# Fitting a minibinder to a nonpolar patch with charged edges

How can a small protein cover an exposed, largely nonpolar surface while also satisfying the charges around it? That is the problem at this site on a DNA primase/nucleoside triphosphatase C-terminal domain-containing protein from an unclassified Arthrobacter, where leucine, alanine and tyrosine lie beside acidic and basic residues. All structures and binding effects here are computed estimates, untested by experiment.

Target sequence: MSAPNHRQFLSECLERVPAKQPGLSDDELYGLYLSWCLLNARKPGPIASLWAAVRQEGYLQQHRGGRTEWPDLCMTGPAAVDYILASRPSLL

Starting minibinder, 86 residues: SEREELRELATKLEFLAEGDFGKSFVDFMKMRLIRVLRKALKKGLAPDIAEEFLERAKAVDPKAEPEEIKNLIREYAASIRKRLAQ

This is the structural model for those sequences.
């Protein structure tokens, strides 16, 4: 459980895409991060450290209704599949 | 080996319980635990333990306090650790 976990997570699980609405939310990002940690047997770091790592990468950031959104990000890879199956009872 | 898989499962569960989440994530964590338990049953990893905790996980109110689901996850991991110590 080191600082490289955040960078590995970002590189494996996020893809930059043309900006769209609604963007990826903070809740979706954190849920995806937890899925990645579970799949890789990694201890999740503090949520604030995750946000710092995401901001450092310079993604497009918007604030709507007091929540942060990331319009130019989408989730990808096995962690995204795991997150979707675990997180969206209305879709399953 | 089965013992190695059980050690990994217990470690993953302990890490999962340390997640920094509030009430809005309880249902997500409940469904996550259920998926983990069903996979353990499918693989035959301590199925007597997994069956008990699956029924308990299904009973968690999706609006419960986060500590309720975290404690359940920790109890499952602890049961696995106890089995491994035998």

On binder helix 1, K12 rests against target L38 and A41, F15 covers target A41, R42 and K43, and E18 forms a salt bridge with target K43. The following loop places D20 by target Y30 and I47. On helix 2, F25 and F28 lie against the target's helices, while R32 and R35 pair with target D82.

Each design is compared with the working design, the best so far. Target residues are always marked as such, and all others belong to the binder.

## F25W

What happens with a larger ring at position 25? F25W scores below the working design. F25, on helix 2, sits against target D27, Y30, G31 and L34, whereas the tryptophan variant has no reliable placement on the target. The indole may be too bulky for this spot, and F25 stays.

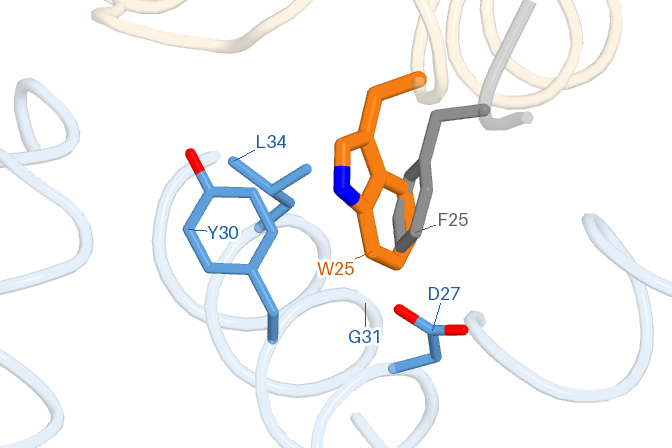
F25W beside target D27, Y30, G31 and L34, with the old side chain in gray, the new one in orange and target residues in blue. The close-ups each come from a single predicted structure, whose polar contacts are dashed; the text goes by what most predictions agree on, which may be fewer bonds.

## D20E

Does the length of the loop's acidic side chain matter? D20E scores about level with the working design. Both residues lean on target I47 and hydrogen-bond to target Y30 through their own backbone, which probably explains why an extra methylene matters little. D20 is kept.

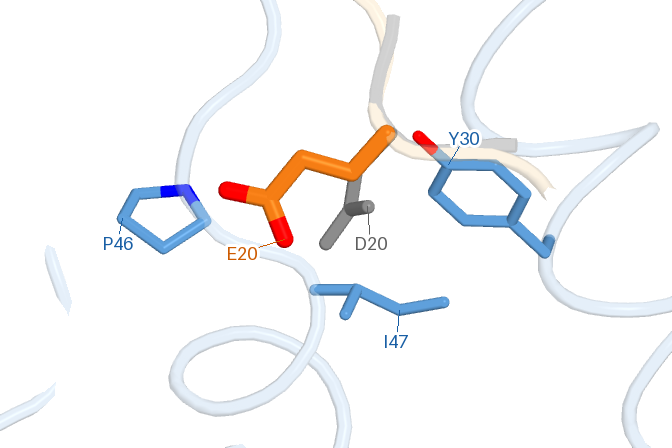
D20E with target Y30, P46 and I47.

## K12L + R32L

What if a basic residue on each helix becomes leucine? The calculation disfavors K12L + R32L. Beforehand, K12 touches target L38 and A41, while R32 contacts target L38, hydrogen-bonds to target S35 and pairs with target D82. Afterward, the binding arrangement is uncertain. This comparison cannot separate the swaps, and neither is kept.

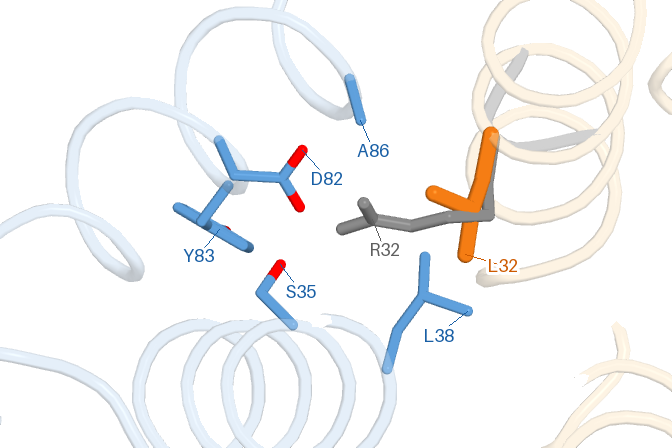
R32L, overlaid on the earlier design's pose, near target S35, L38, D82 and A86.

## D27R

How does a charge reversal on helix 2 fare? With D27R, the modelled interface improves greatly. Neither aspartate nor arginine at binder position 27 holds a lasting contact with the target, although M31 now reaches target S90. The contacts hardly explain so large a gain. A positive charge may simply suit the approach to an acidic neighborhood that includes target D27 and D82. This becomes the working design.

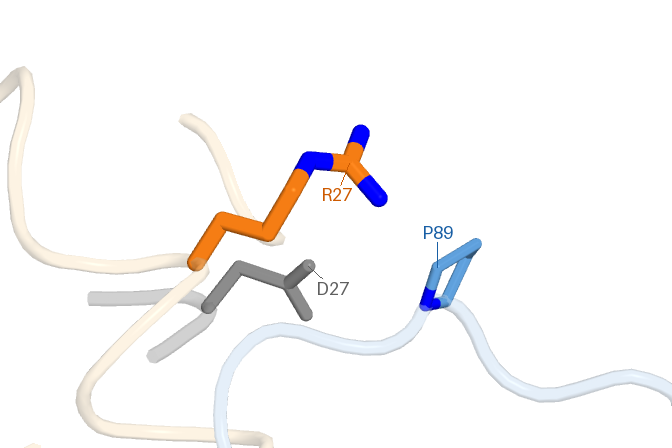
Binder swap D27R, shown with target P89.

## R32L

What does leucine at position 32 do alone? R32L is predicted to be harmless, with no clear gain. It preserves packing against target L38 and A86 but gives up the hydrogen bond to target S35 and the salt bridge to target D82. M31 shifts from target S90 to target A86, and F25 loses target L34. Arginine's polar contacts thus seem dispensable, casting suspicion on K12L in the earlier pair, although that design lacked D27R. The working design is unchanged.

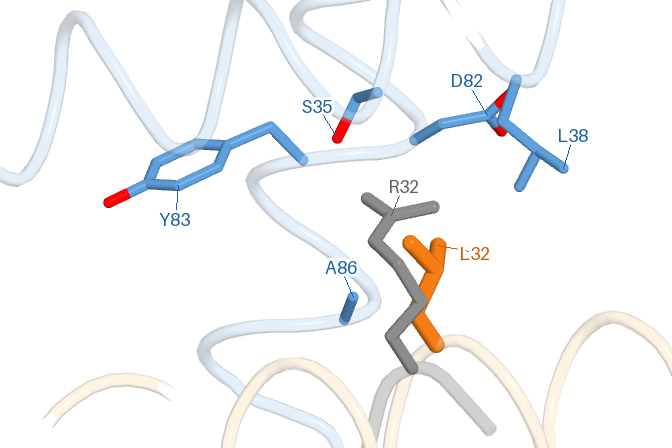
R32L among target S35, L38, D82, Y83 and A86.

## F21I

What follows when a loop ring becomes a branched chain? F21I leaves the prediction essentially unchanged. F21 only grazes target Y30, and isoleucine finds no regular partner. The contacts of F25 with target L34 and of M31 with target S90 also lapse, apparently at little cost. F21 remains.

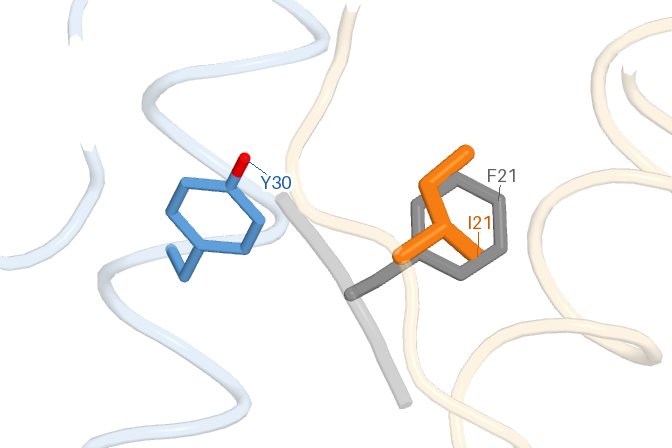
F21I beside target Y30.

## G19L + M31D

How does the binder respond to a leucine in the loop and an acid on helix 2? G19L + M31D scores below the working design. G19 lies lightly against target Y30, L34 and P44, but L19 meets target A80, V81 and I84 because the binder sits differently. D31 loses methionine's contact with target S90. Either swap could drive the rearrangement, and both are dropped.

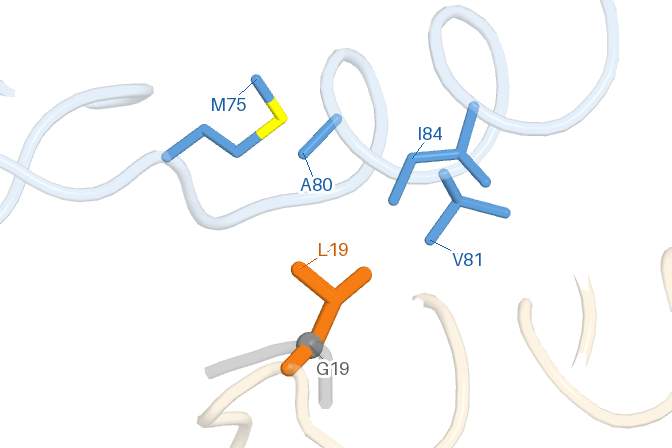
G19L near target M75, A80, V81 and I84, with the old binder superimposed on the new pose.

## E8M + K12Y

What if two charged residues on helix 1 become neutral? The modelled interface deteriorates sharply with E8M + K12Y. E8 has no persistent target partner, K12 lies on target L38 and A41, and the variant cannot be placed with confidence. Position 12 is the likelier cause because it touches the target, but the pair does not prove it. Neither swap is retained.

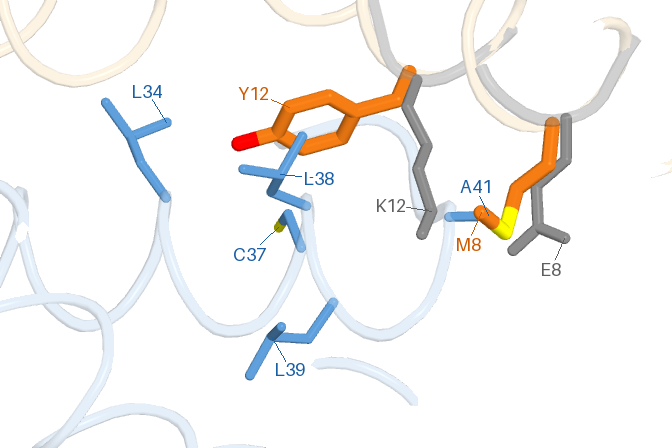
E8M + K12Y, overlaid on the earlier design's pose, with target L34, C37, L38, L39 and A41.

## S24V

What does valine do in place of a serine early in helix 2? S24V is predicted to be very harmful. Serine just brushes target D27, and with valine no dependable complex emerges. A branched, nonpolar group may crowd that carboxylate while offering it no hydrogen bond. S24 stays.

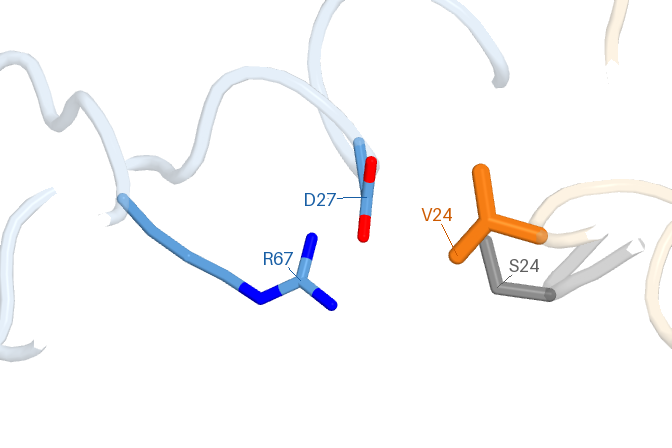
S24V with target D27 and R67.

## K12N + F15R

What happens if helix 1 carries its positive charge at position 15 instead of 12? K12N + F15R scores far below the working design. The original residues together cover target L38, A41, R42 and K43, while the variant has no well-defined position. Asparagine may be too short, or arginine may be repelled by target R42 and K43. Both swaps are set aside.

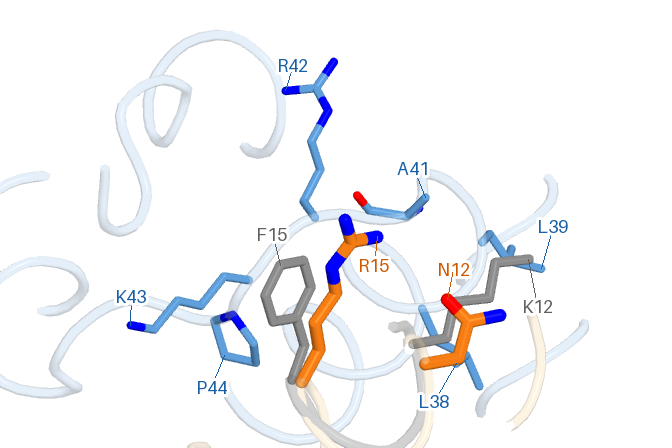
K12N + F15R facing target L38, A41, R42, K43 and P44.

## K12M + R35A

How do methionine and alanine compare with two basic residues? K12M + R35A is strongly disfavored by the calculation. R35, on helix 2, pairs with target D82 and lies across target L85 and A86. Alanine cannot form that salt bridge, and methionine offers lysine's approximate reach without its charge. The variant's placement is too uncertain to show which loss matters, and it is not kept.

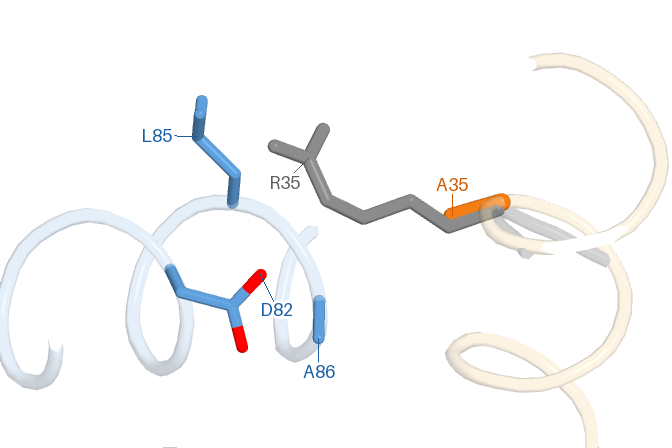
R35A, superimposed on the earlier design's pose, with target D82, L85 and A86.

## K12W

What does a single swap to tryptophan do at position 12? K12W makes the modelled interface deteriorate severely. Lysine's packing on target L38 and A41 gives way to an unresolved binding arrangement. This time position 12 alone is responsible. A slender, flexible chain with a charged tip may be what fits, consistent with the paired swaps to leucine, tyrosine, asparagine and methionine. K12 stays.

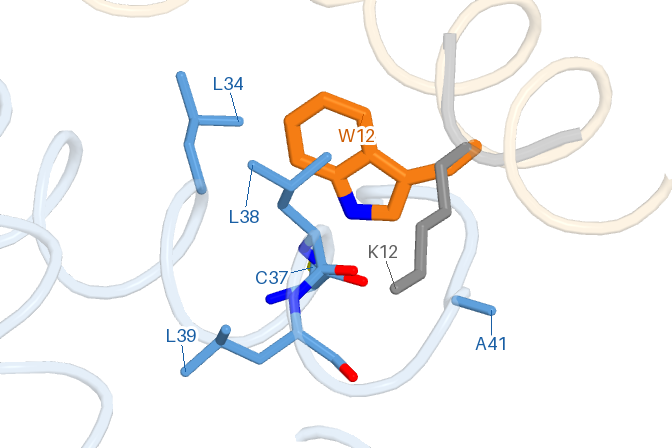
K12W, overlaid on the earlier design's pose, near target L34, C37, L38, L39 and A41.

## K12Y + R35Y

What about a tyrosine on each helix? K12Y + R35Y is predicted to be highly harmful. It replaces the lysine beside target L38 and A41 and removes a charged partner of target D82, and no trustworthy new contacts can be assigned. Added bulk and lost charge are both plausible causes, and the working design stands.

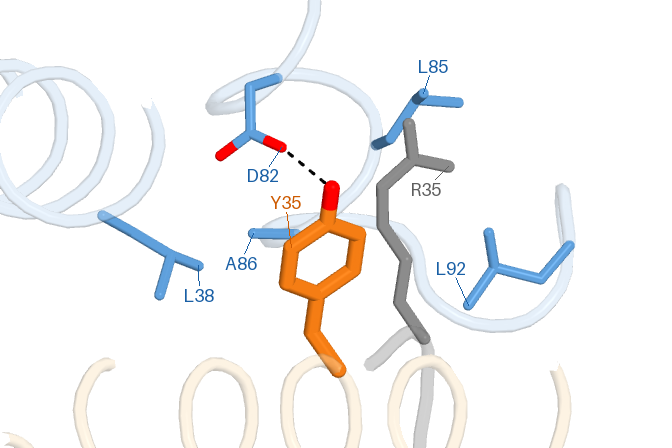
R35Y with target L38, D82, L85, A86 and L92.

## F25M

How does a flexible side chain compare with the ring at position 25? F25M scores above the working design. Methionine keeps contact with target D27 and Y30 but releases target G31 and L34, and neighboring S24 gains a hydrogen bond to target D27. Together with the tryptophan result, this suggests that a slimmer nonpolar residue lets this end of helix 2 settle more comfortably. F25M joins D27R in the working design.

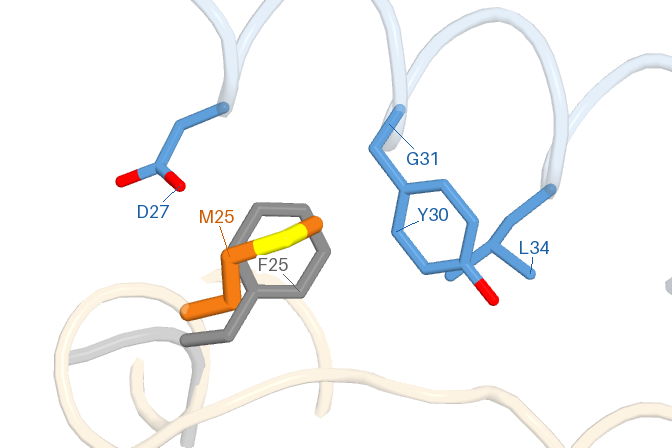
F25M against target D27, Y30, G31 and L34.

## G19F + R35Y

What comes of adding rings to the loop and helix 2? The calculation heavily disfavors G19F + R35Y. F19 rests on target P44, and Y35 covers target L85, A86 and L92 without arginine's salt bridge to target D82. F28 gains target L34 and I34 gains target P89, but K12 leaves target L38 and A41, and D20 loses a hydrogen bond to the backbone of target I47. The added packing apparently cannot repay these losses, so the pair is dropped.

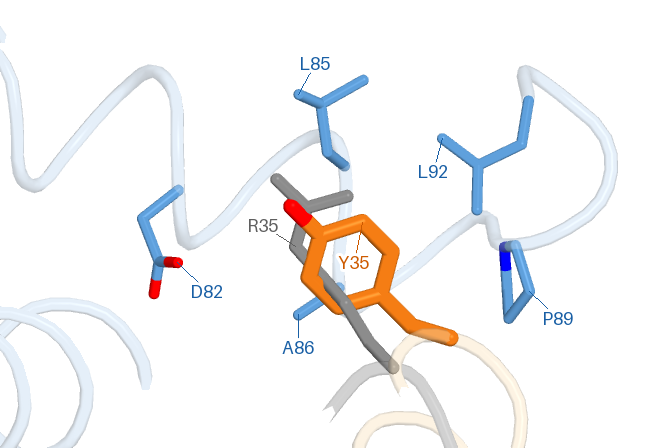
R35Y beside target D82, L85, A86, P89 and L92.

## M31G + R32L

What if leucine at position 32 comes with a glycine next door? M31G + R32L is predicted to be helpful. In the working design M31 only skims target A86, R88, P89 and L92, and glycine retains a faint touch on target A86. L32 holds target L38 and A86 without arginine's links to target S35 and D82, while K39 now forms a salt bridge with target D82.

Trimming position 31 may let helix 2 adjust. However, R32L alone was neutral before F25M was present, so M31G cannot take sole credit. Both swaps enter the working design.

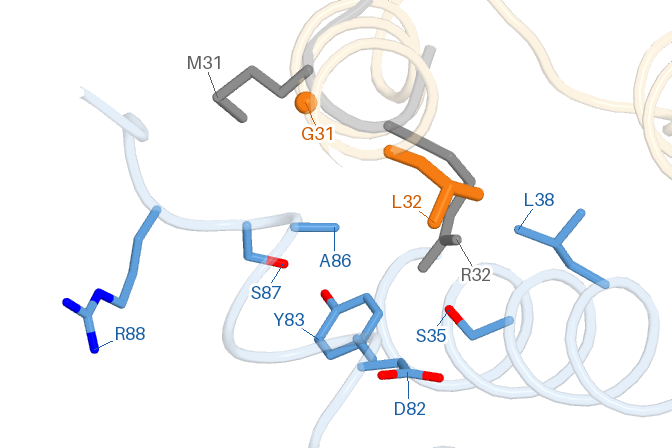
M31G + R32L with target S35, L38, D82, A86 and R88.

## L16R

How does a charge fare at position 16 on helix 1? L16R scores far below the working design. Leucine makes only glancing contact with target L34 and L38, yet the arginine variant finds no convincing fit. A charged group beside those leucines may lose water without gaining a partner, or it may disturb the binder's own fold. L16 is retained.

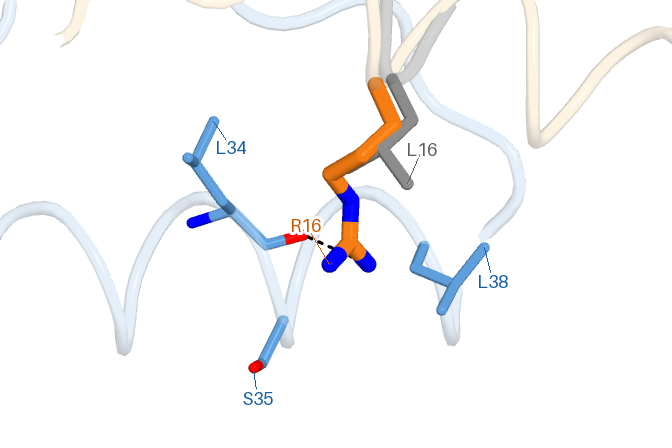
L16R near target L34, S35 and L38.

## M25K + K39R

What happens with lysine at position 25 and arginine at position 39? The modelled interface deteriorates greatly with M25K + K39R. K25 forms a salt bridge with target D27 and a hydrogen bond to its backbone but loses methionine's contact with target Y30. R39 preserves the pairing with target D82.

Although F28 gains target L34, M29 loses it, F21 leaves target Y30, and S24 no longer bonds to target D27. The new ion pair may be poor compensation for this disruption, though the swaps are not separated. Neither is kept.

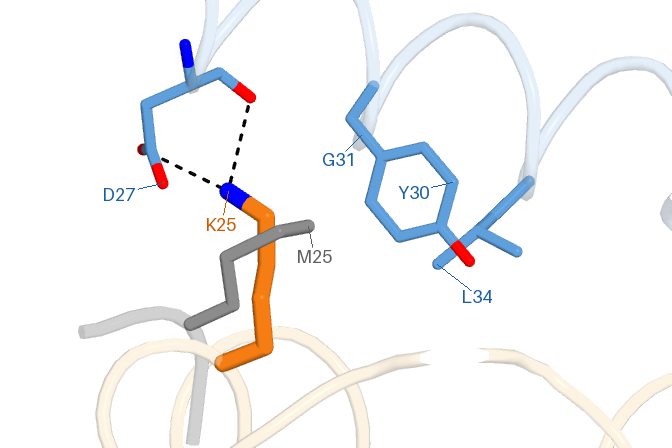
M25K with target D27, Y30, G31 and L34.

## F15Y

Does a hydroxyl on the ring at position 15 matter? The calculation neither favors nor disfavors F15Y. Both rings lie along target A41, R42 and K43, suggesting that the shared aromatic surface does the work. F15 stays.

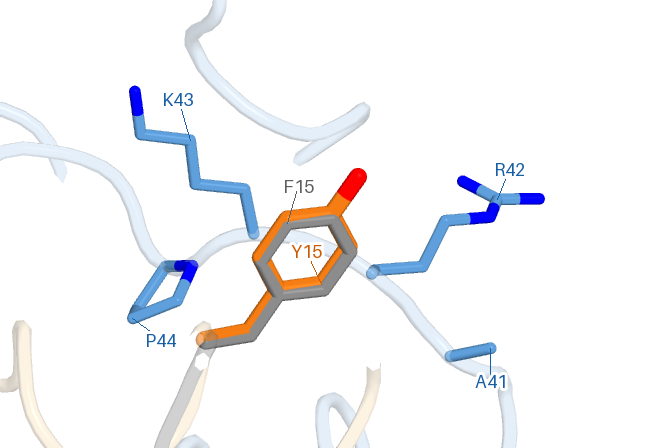
F15Y alongside target A41, R42, K43 and P44.

## The resulting design

The best design of the series carries F25M + D27R + M31G + R32L. It scores far above the start, and its interface is predicted with confidence.

Final sequence: SEREELRELATKLEFLAEGDFGKSMVRFMKGLLIRVLRKALKKGLAPDIAEEFLERAKAVDPKAEPEEIKNLIREYAASIRKRLAQ

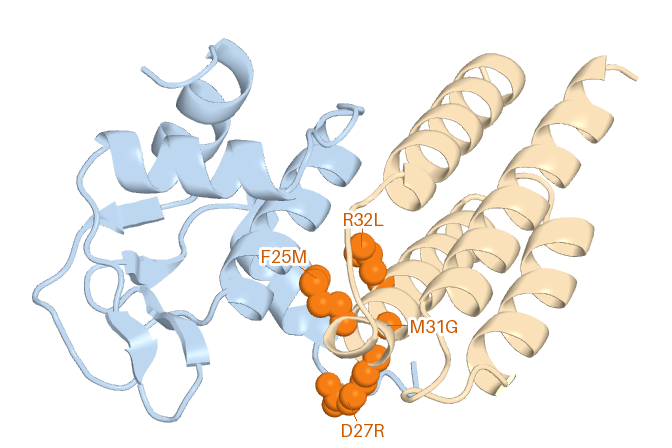
The whole final complex, with the target in pale blue, the binder in pale orange and side chains that differ from the start as orange spheres.

## What this target wants from a binder

The predictions favor a nonpolar center of moderate bulk on helix 2. M25 meets target Y30, F28 covers target G31, Y83 and A86, M29 rests on target L34, and L32, alongside a small G31, meets target L38 and A86. On helix 1 they favor lysine at position 12, phenylalanine or tyrosine at 15, and leucine over arginine at 16. The loop accepts either acid at 20 and isoleucine at 21.

Around that center, the favored design matches the target's charges: S24 hydrogen-bonds to target D27, E18 pairs with target K43, and R35 and K39 pair with target D82. Arginine is strongly preferred to aspartate at binder position 27, even without a steady contact.

The calculations argue against tryptophan at 12 or 25, valine at 24 and arginine at 16. Paired swaps also caution, less decisively, against enlarging G19, replacing R35, or placing lysine at 25 or aspartate at 31. Extra packing or a new salt bridge is not enough for a predicted gain when existing contacts are lost along the way.